The target was a SUKH-3 domain containing protein from Streptomycetaceae.

Target sequence: MLSRHAPDDVPHAVFPAAIEAWAEFGGLSFDLSGAGRELARTPFLLDPICGLHLPRTLADLSRALDSRVAPLGEERYGQALLAIDEAGRVFSLDHTGEWFLGADLDQAVTTLVLGTRPERLRTVADAV

Starting minibinder sequence: SEEQRRINYEKSVDVIGDFVLYYQAAKGEITEELIDRLYKHLDKHFGVLTKEEVRKLVKEFMN

This is the structural model for those sequences.
Amino acid sequence: MLSRHAPDDVPHAVFPAAIEAWAEFGGLSFDLSGAGRELARTPFLLDPICGLHLPRTLADLSRALDSRVAPLGEERYGQALLAIDEAGRVFSLDHTGEWFLGADLDQAVTTLVLGTRPERLRTVADAV
Amino acid sequence: SEEQRRINYEKSVDVIGDFVLYYQAAKGEITEELIDRLYKHLDKHFGVLTKEEVRKLVKEFMN
């Protein structure tokens, strides 16, 4: 097999927004349930370890955003991946698509804790 | 299969390397609790390393 220069190399970038999130919030678990303001609240975990096994998923998101991304955690015991990009924007990825949770981690946590409706990510492919 | 086990081993080592890189970049301390969480994650998804092997690799990446 080729070296780490192969097309499926991990785009696990180390950048300031990811470092700050990992340092501040790593390992925090939120065991939420019940009705939120707009949606039912579900459990989530801020732990970058959770996404380190998903390099291709992170690479796909990075290409869609044209921005480097790093793992941030998970929702619903791993049913969704939480990721952060170079601009500090936070996203949730699952079977239904990619969802924008906030412009920074504080906003994203607020969205999840209060149970407010996230915006579906609008990419160039979705613009039409 | 033997091929999948080899792939899972390589992936596990990559995850450990990324873990060390991220924690050294964040200037955090790599505690036994963090190594335990890392091991549980690797065991759940790959199942090819013991906790002691994980600890050894973490220390090797730290130099």

Every structure and every effect on binding described here was computed rather than measured.

The first variant, L38A/F46R, was expected to weaken binding severely. In the starting design, both residues sat on the binder's second helix, with Leu38 against target Ile49 and Phe46 against target His53. The variant could not be placed on the target with confidence. Alanine removed most of one hydrophobic side chain, and arginine replaced an aromatic ring with a flexible, charged group, so either could have undermined the packing. The starting design remained the parent sequence, the one on which further mutations were made.

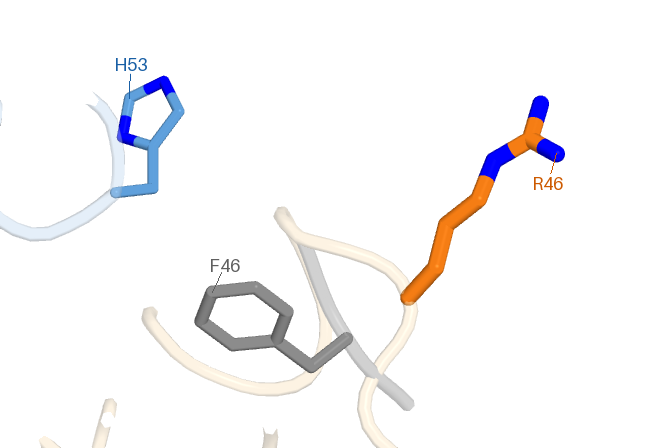
F46R is shown beside target His53, with the old side chain in gray, the new one in orange and the target in blue. In every panel, a dashed line is a polar contact in that particular model; the discussion ignores those that don't recur across predictions.

The F19I variant's predicted affinity for the target decreased. Phe19, on the binder's first helix, had rested against target Ile49, and with isoleucine there no reliable complex emerged. Both side chains are hydrophobic, which suggested that the size or flat shape of the ring mattered too. The mutation was dropped.

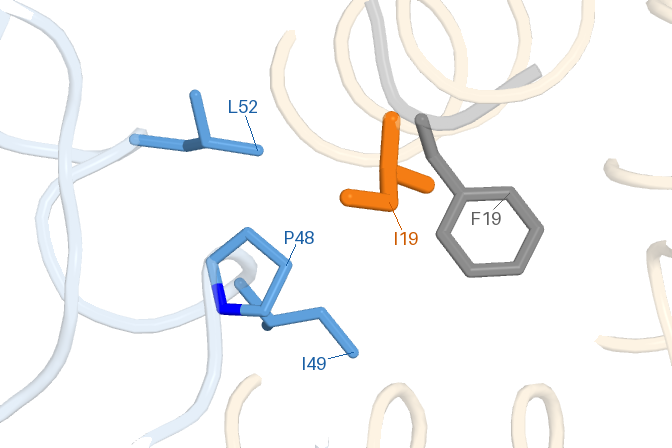
F19I is shown with target Pro48, Ile49 and Leu52.

As a result of Y22I, predicted affinity increased. Tyr22, on the binder's first helix, had touched target Val14, Trp22 and Leu52. Isoleucine kept the latter two and exchanged Val14 for target Pro48, while binder Asp18 gained a contact with target Leu52. A compact side chain without a hydroxyl probably fitted this largely nonpolar patch more comfortably than the long tyrosine. This variant became the parent sequence.

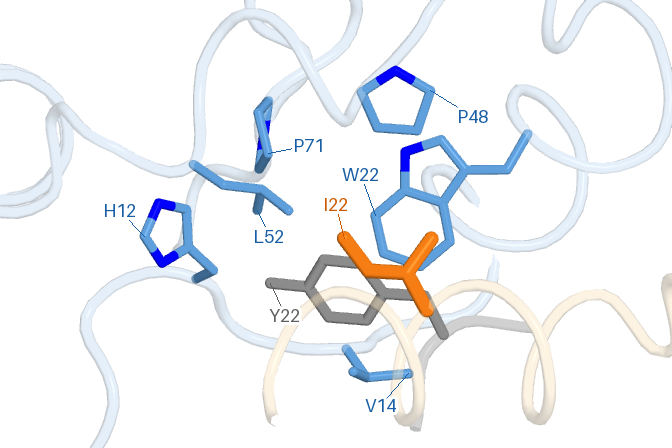
Y22I is shown among target His12, Val14, Trp22, Pro48, Leu52 and Pro71.

Against the parent sequence, I22K/Y23K was predicted to make a far poorer binder. On the first helix, binder Ile22 had nestled among target Trp22, Pro48 and Leu52, and binder Tyr23 had formed a hydrogen bond with target Asp47. The double lysine variant had no dependable bound structure. Burying a charge at position 22 would plausibly be costly, although the loss of Tyr23 may also have contributed. Neither lysine was kept.

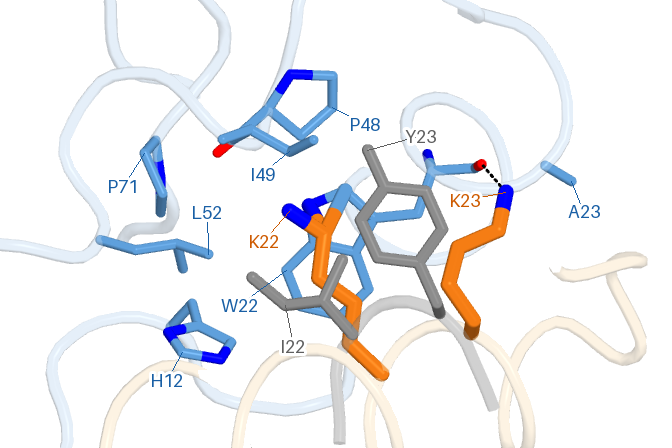
I22K/Y23K is shown with nearby target residues, including Trp22, Pro48, Ile49 and Leu52.

After D18L/L38F/H45Y, the modelled binder held the target much more loosely than the parent sequence did. Binder Asp18, on the first helix, had lain against target Leu52. On the second helix, Leu38 had only grazed target Ile49, while His45 had both packed against and hydrogen-bonded to target His53. The mutations removed a charge and added bulk at two positions, but without a trustworthy complex their effects could not be separated. All three were discarded.

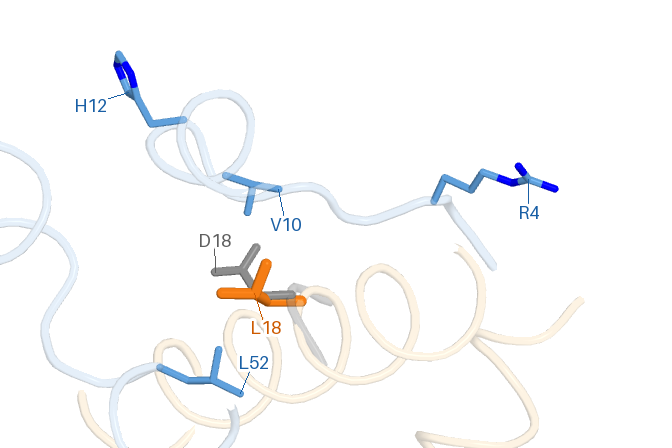
D18L is shown with target Arg4, Val10, His12 and Leu52.

Variant H41T/H45Y, assessed against the target, showed a large loss in predicted affinity. His41, on the binder's second helix, had made hydrogen bonds to the backbone of target Ile49 and to target His53, and had packed against both residues and target Cys50. Binder His45, a turn away, had also bonded to His53. The variant found no convincing position and was set aside. Threonine may have been too short to bridge those partners, or tyrosine too large for its site.

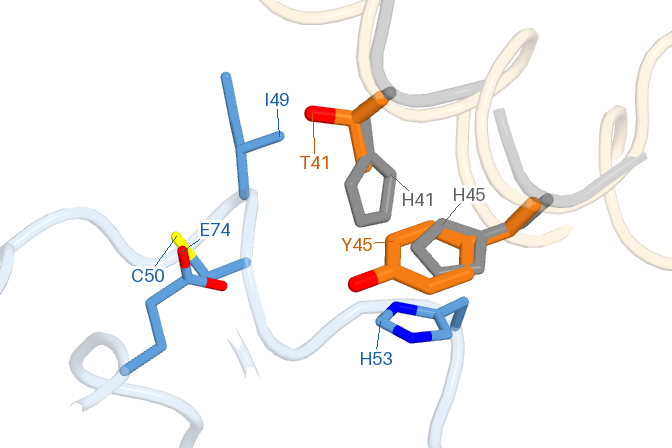
H41T/H45Y is shown with target Ile49, Cys50, His53 and Glu74.

F19M/R37M was expected to weaken binding greatly. Binder Phe19 had covered target Ile49, and Arg37, on the binder's second helix, had formed a salt bridge with target Asp47. Methionine offers neither a rigid ring nor a positive charge, so both interactions may have suffered, though the modelled complex was too uncertain to show it. The parent sequence stood.

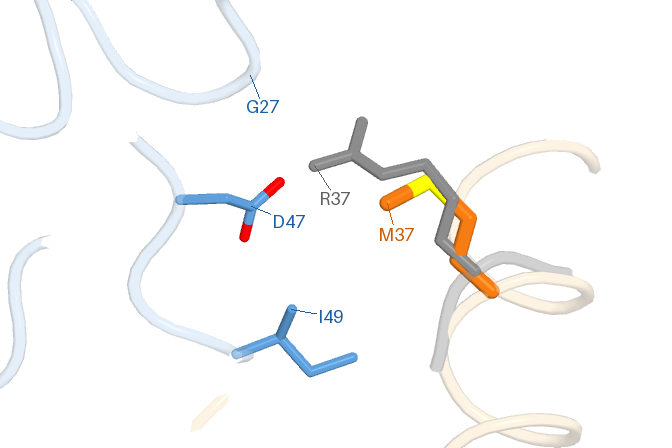
R37M is shown with target Gly27, Asp47 and Ile49.

The V15M/H41V variant's computed affinity fell steeply. Val15, on the binder's first helix, had touched target Leu52, and methionine asked for more room there. Valine at binder position 41 had no side-chain group able to replace the histidine's hydrogen bonds to target Ile49 and His53. Either change might explain why no clear binding arrangement appeared, and neither was retained.

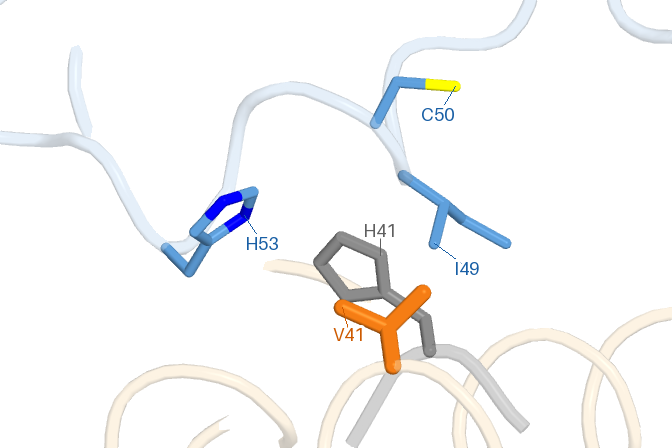
H41V is shown with target Ile49, Cys50 and His53.

As a result of H41I, predicted affinity dropped sharply. No credible complex was obtained, and this time the loss could be assigned to binder His41 alone. Isoleucine could in principle pack against target Ile49 and Cys50, but its side chain could not hydrogen-bond to the Ile49 backbone or to target His53. The site therefore appeared to need histidine's polar atoms, its flat shape, or both. His41 stayed.

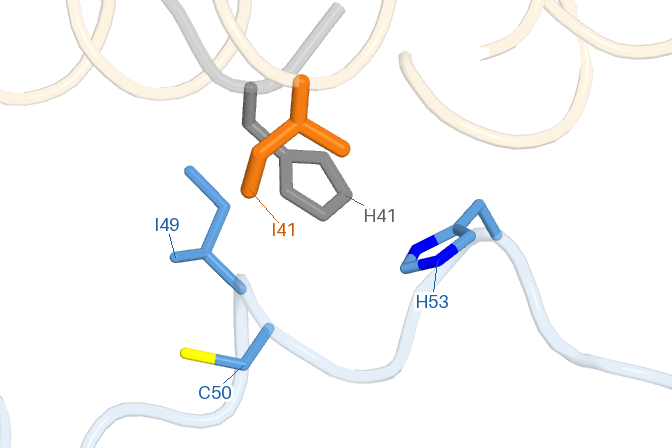
H41I is shown beside target Ile49, Cys50 and His53.

Compared with the parent sequence, F19H was predicted to give a much poorer binder. Histidine preserved a ring where binder Phe19 had met target Ile49, but a smaller and more polar one, and the variant could not be positioned reliably. Together with the milder loss from F19I, this suggested that the position depended strongly on hydrophobicity and also benefited from phenylalanine's shape. Phe19 was retained.

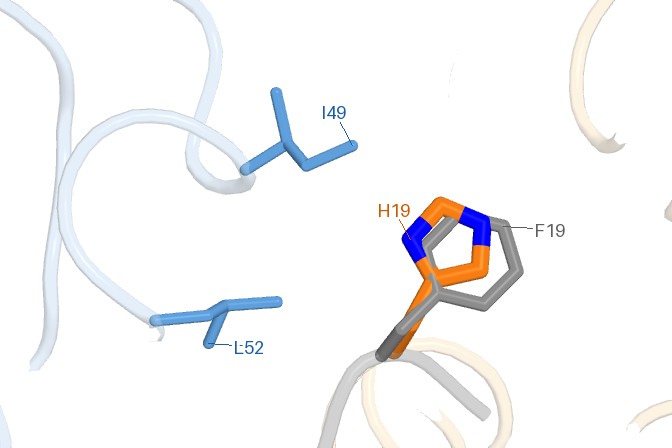
F19H is shown with target Ile49 and Leu52.

After V15S/A26S/H41S, the binder was predicted to grip the target far more loosely than the parent sequence did. On the binder's first helix, Val15 had contacted target Leu52, and Ala26 had contacted target Trp22 and Ala23. No well-defined complex remained, and the variant was rejected. Given the H41I result, losing binder His41 and its hydrogen bonds may have been enough, so the outcome said little about the other two serines.

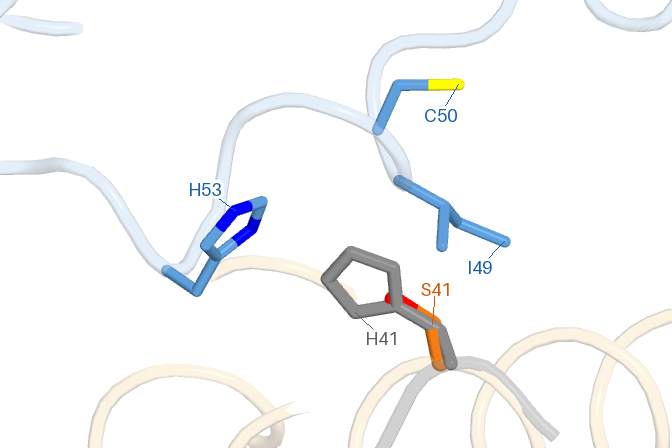
H41S is shown with target Ile49, Cys50 and His53.

For variant V15I/H45N, the calculation gave a large loss in affinity. Isoleucine added a carbon where binder Val15 had met target Leu52, and asparagine removed the ring with which binder His45 had engaged target His53. Crowding at the first site and shorter reach at the second were both plausible, but there was no secure bound model to distinguish them. Neither mutation went forward.

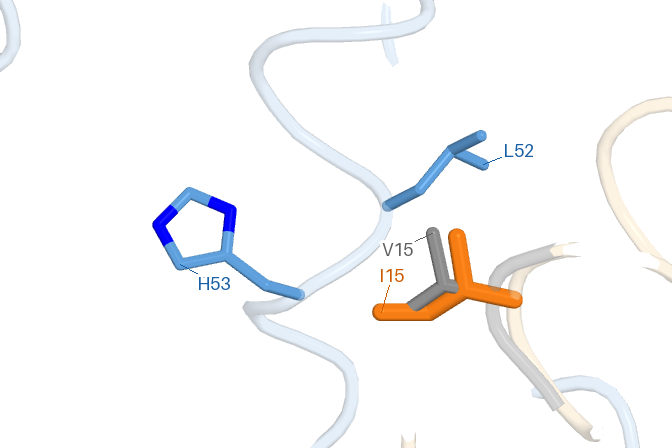
V15I is shown with target Leu52 and His53.

V15L/L21I was expected to weaken binding. Both positions lay on the binder's first helix, where Val15 had touched target Leu52 and Leu21 had touched target Val14. The replacements were still hydrophobic, yet the binder's placement became uncertain, which pointed to size or branching. Every variant with a larger residue at position 15 had now fared worse, though always alongside another mutation. The parent sequence was unchanged.

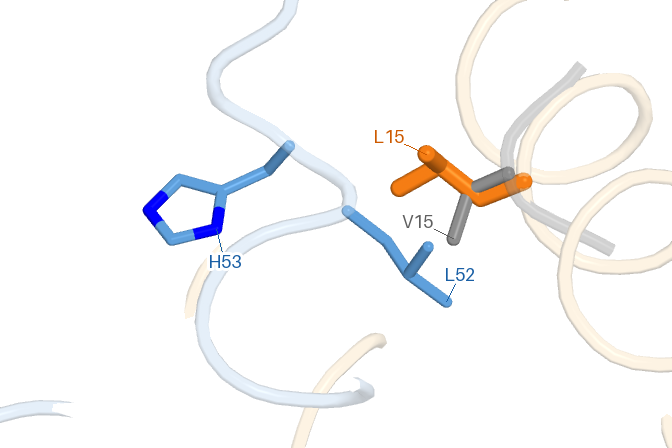
V15L is shown beside target Leu52 and His53.

The I22M/K56E variant's modelled affinity decreased. Binder Met22 reached the same target residues as isoleucine had, namely Trp22, Pro48 and Leu52. Position 56, on the binder's third helix, made no consistent contact as either lysine or glutamate. The contacts thus did not explain the loss. Methionine's greater flexibility or the charge reversal might have been responsible, and both mutations were dropped.

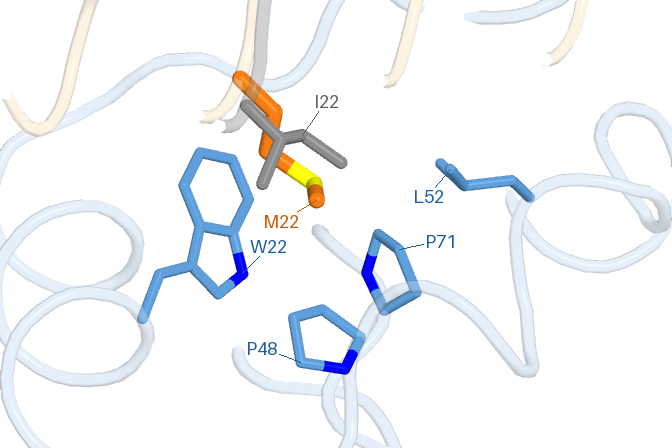
I22M is shown among target Trp22, Pro48, Leu52 and Pro71.

As a result of V13L/Y23Q/R37K, computed affinity decreased greatly. Val13, on the binder's first helix, had no lasting contact with the target, but binder Tyr23 and Arg37 had both engaged target Asp47, through a hydrogen bond and a salt bridge respectively. Glutamine can still hydrogen-bond and lysine is still positive, but their different reach and geometry may have disrupted that pairing. The variant yielded no reliable complex and was not kept.

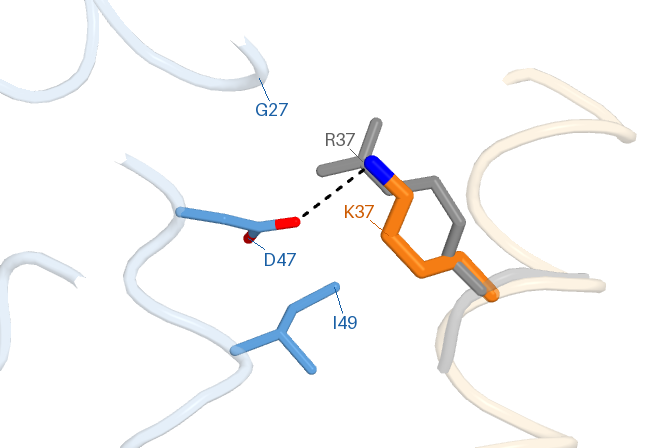
R37K is shown with target Gly27, Asp47 and Ile49.

Against the parent sequence, V15A/L21I/A26S was predicted to make a better binder. Along the binder's first helix, Ala15 still touched target Leu52, Ile21 contacted target Leu2 where leucine had met target Val14, and Ser26 stayed against target Trp22 and Ala23. Binder Asp18 and Ile22 both lost contact with Leu52, so the gain was not simply a matter of touching more. L21I had also been in the weaker V15L variant, which suggested that the smaller residue at 15, the serine at 26, or both made the difference. All three mutations joined Y22I in the parent sequence.

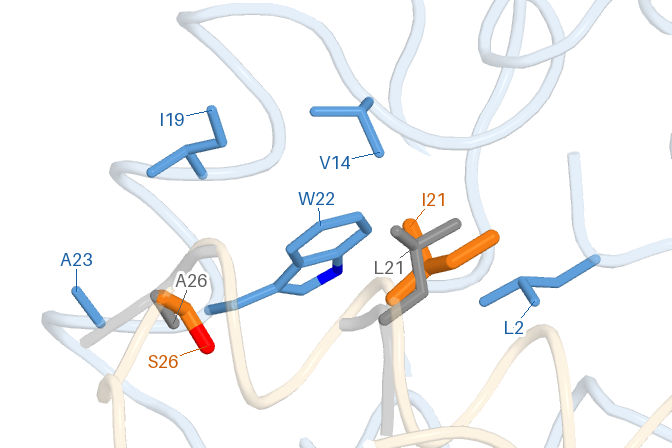
A26S and L21I are shown with target Leu2, Val14, Ile19, Trp22 and Ala23.

After V13E/G28I, the modelled binder held the target more tightly than the parent sequence did. Neither binder Val13 nor Gly28, in the loop after the first helix, had made a persistent contact. Glu13 now brushed target His5, and Ile28 lightly touched target Trp22 and Ala23, while binder Ser26 lost its contact with Trp22. Such faint contacts explained little. Glutamate may have suited an exposed helical position, or isoleucine may have extended the nonpolar surface, but neither was tested alone. Both were carried into the parent sequence.

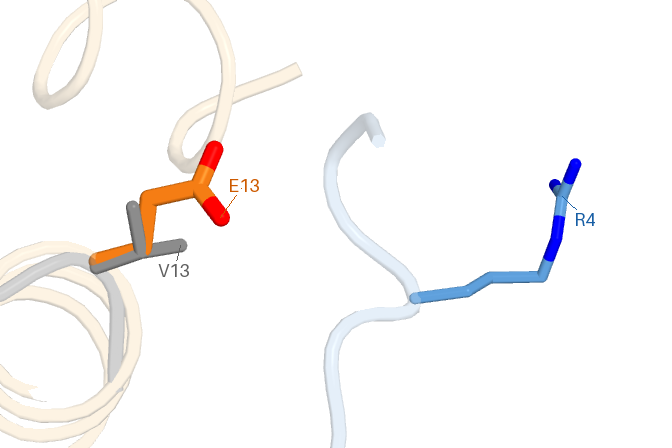
V13E is shown with target Arg4.

Variant Y23W, evaluated against the target, showed a loss in predicted affinity. In this parent sequence, binder Tyr23 lay against target Pro48. Tryptophan kept that contact and added one with target Ile49, so the contacts alone did not account for the result. The larger ring may have fitted awkwardly, or the tyrosine hydroxyl, which had bonded to target Asp47 in an earlier parent sequence, may still have been useful. Tyr23 stayed.

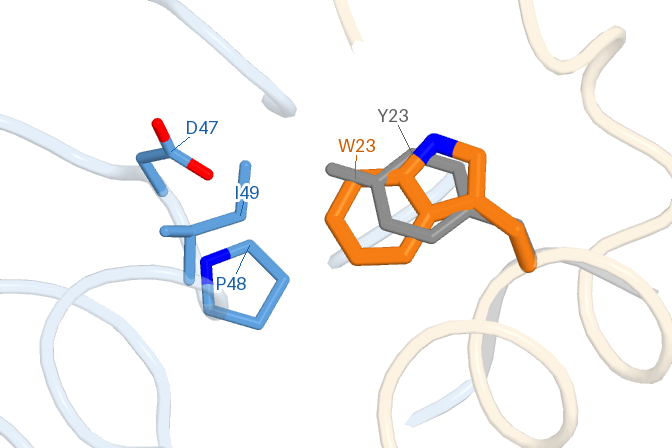
Y23W is shown with target Asp47, Pro48 and Ile49.

E13F/K44R/E60Q was expected to leave binding about as it was. Binder Phe13 made fuller contact with target His5 than glutamate had, and Arg44, on the second helix, skimmed target Tyr77 just as lysine had. On the third helix, Gln60 lost the contact that Glu60 had made with target Leu2. A gain and a loss may have cancelled, or these peripheral changes may each have mattered little. The variant was not adopted.

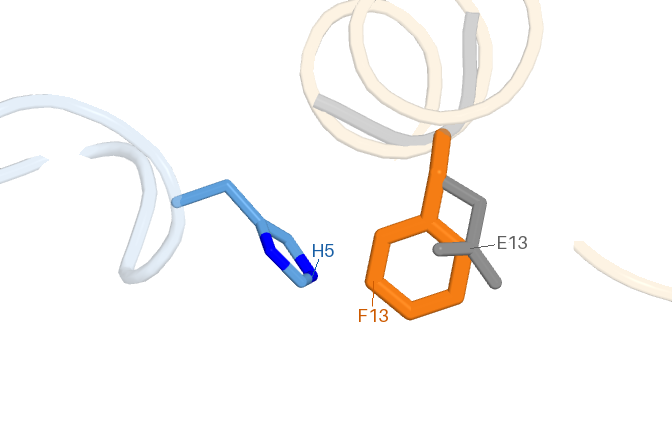
E13F is shown beside target His5.

The best design overall carried V13E/V15A/L21I/Y22I/A26S/G28I. It was predicted to bind far better than the starting design, and its interface was modelled with confidence.

Final sequence: SEEQRRINYEKSEDAIGDFVIIYQASKIEITEELIDRLYKHLDKHFGVLTKEEVRKLVKEFMN

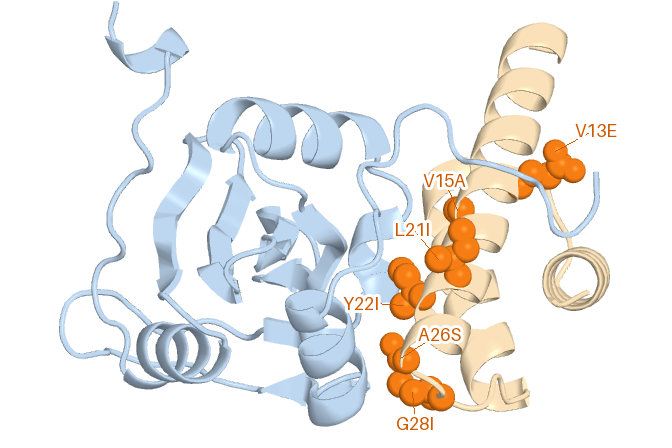
The whole final complex is shown with the target in pale blue, the binder in pale orange and the side chains that differ from the start as orange spheres.

Taken together, the predictions favored a binder whose first helix laid well-fitted nonpolar side chains over target Trp22, Pro48, Ile49 and Leu52. Single mutations supported phenylalanine over isoleucine or histidine at binder position 19, isoleucine over tyrosine at 22, and tyrosine over tryptophan at 23. A small residue at 15, facing target Leu52, also seemed preferable, although that evidence came only from combined mutations, as did the support for Glu13, Ile21, Ser26 and Ile28. Binder Asp18, Ala25 and Glu60 added contacts with target His12, Ile19 and Leu2, respectively.

On the second helix, the predictions favored specific polar partners. The clearest was binder His41, which hydrogen-bonded to both the backbone of target Ile49 and target His53. The best design also kept Arg37 paired with target Asp47, and the rings of His45 and Phe46 against target His53. Every variant that altered one of those three binder residues fared far worse, though none altered it alone. The changes to avoid, by these predictions, were replacing His41, putting polar or charged side chains at 19 or 22, adding bulk at 15 or 23, and disturbing the partners of target Asp47 and His53, even with chemically similar residues.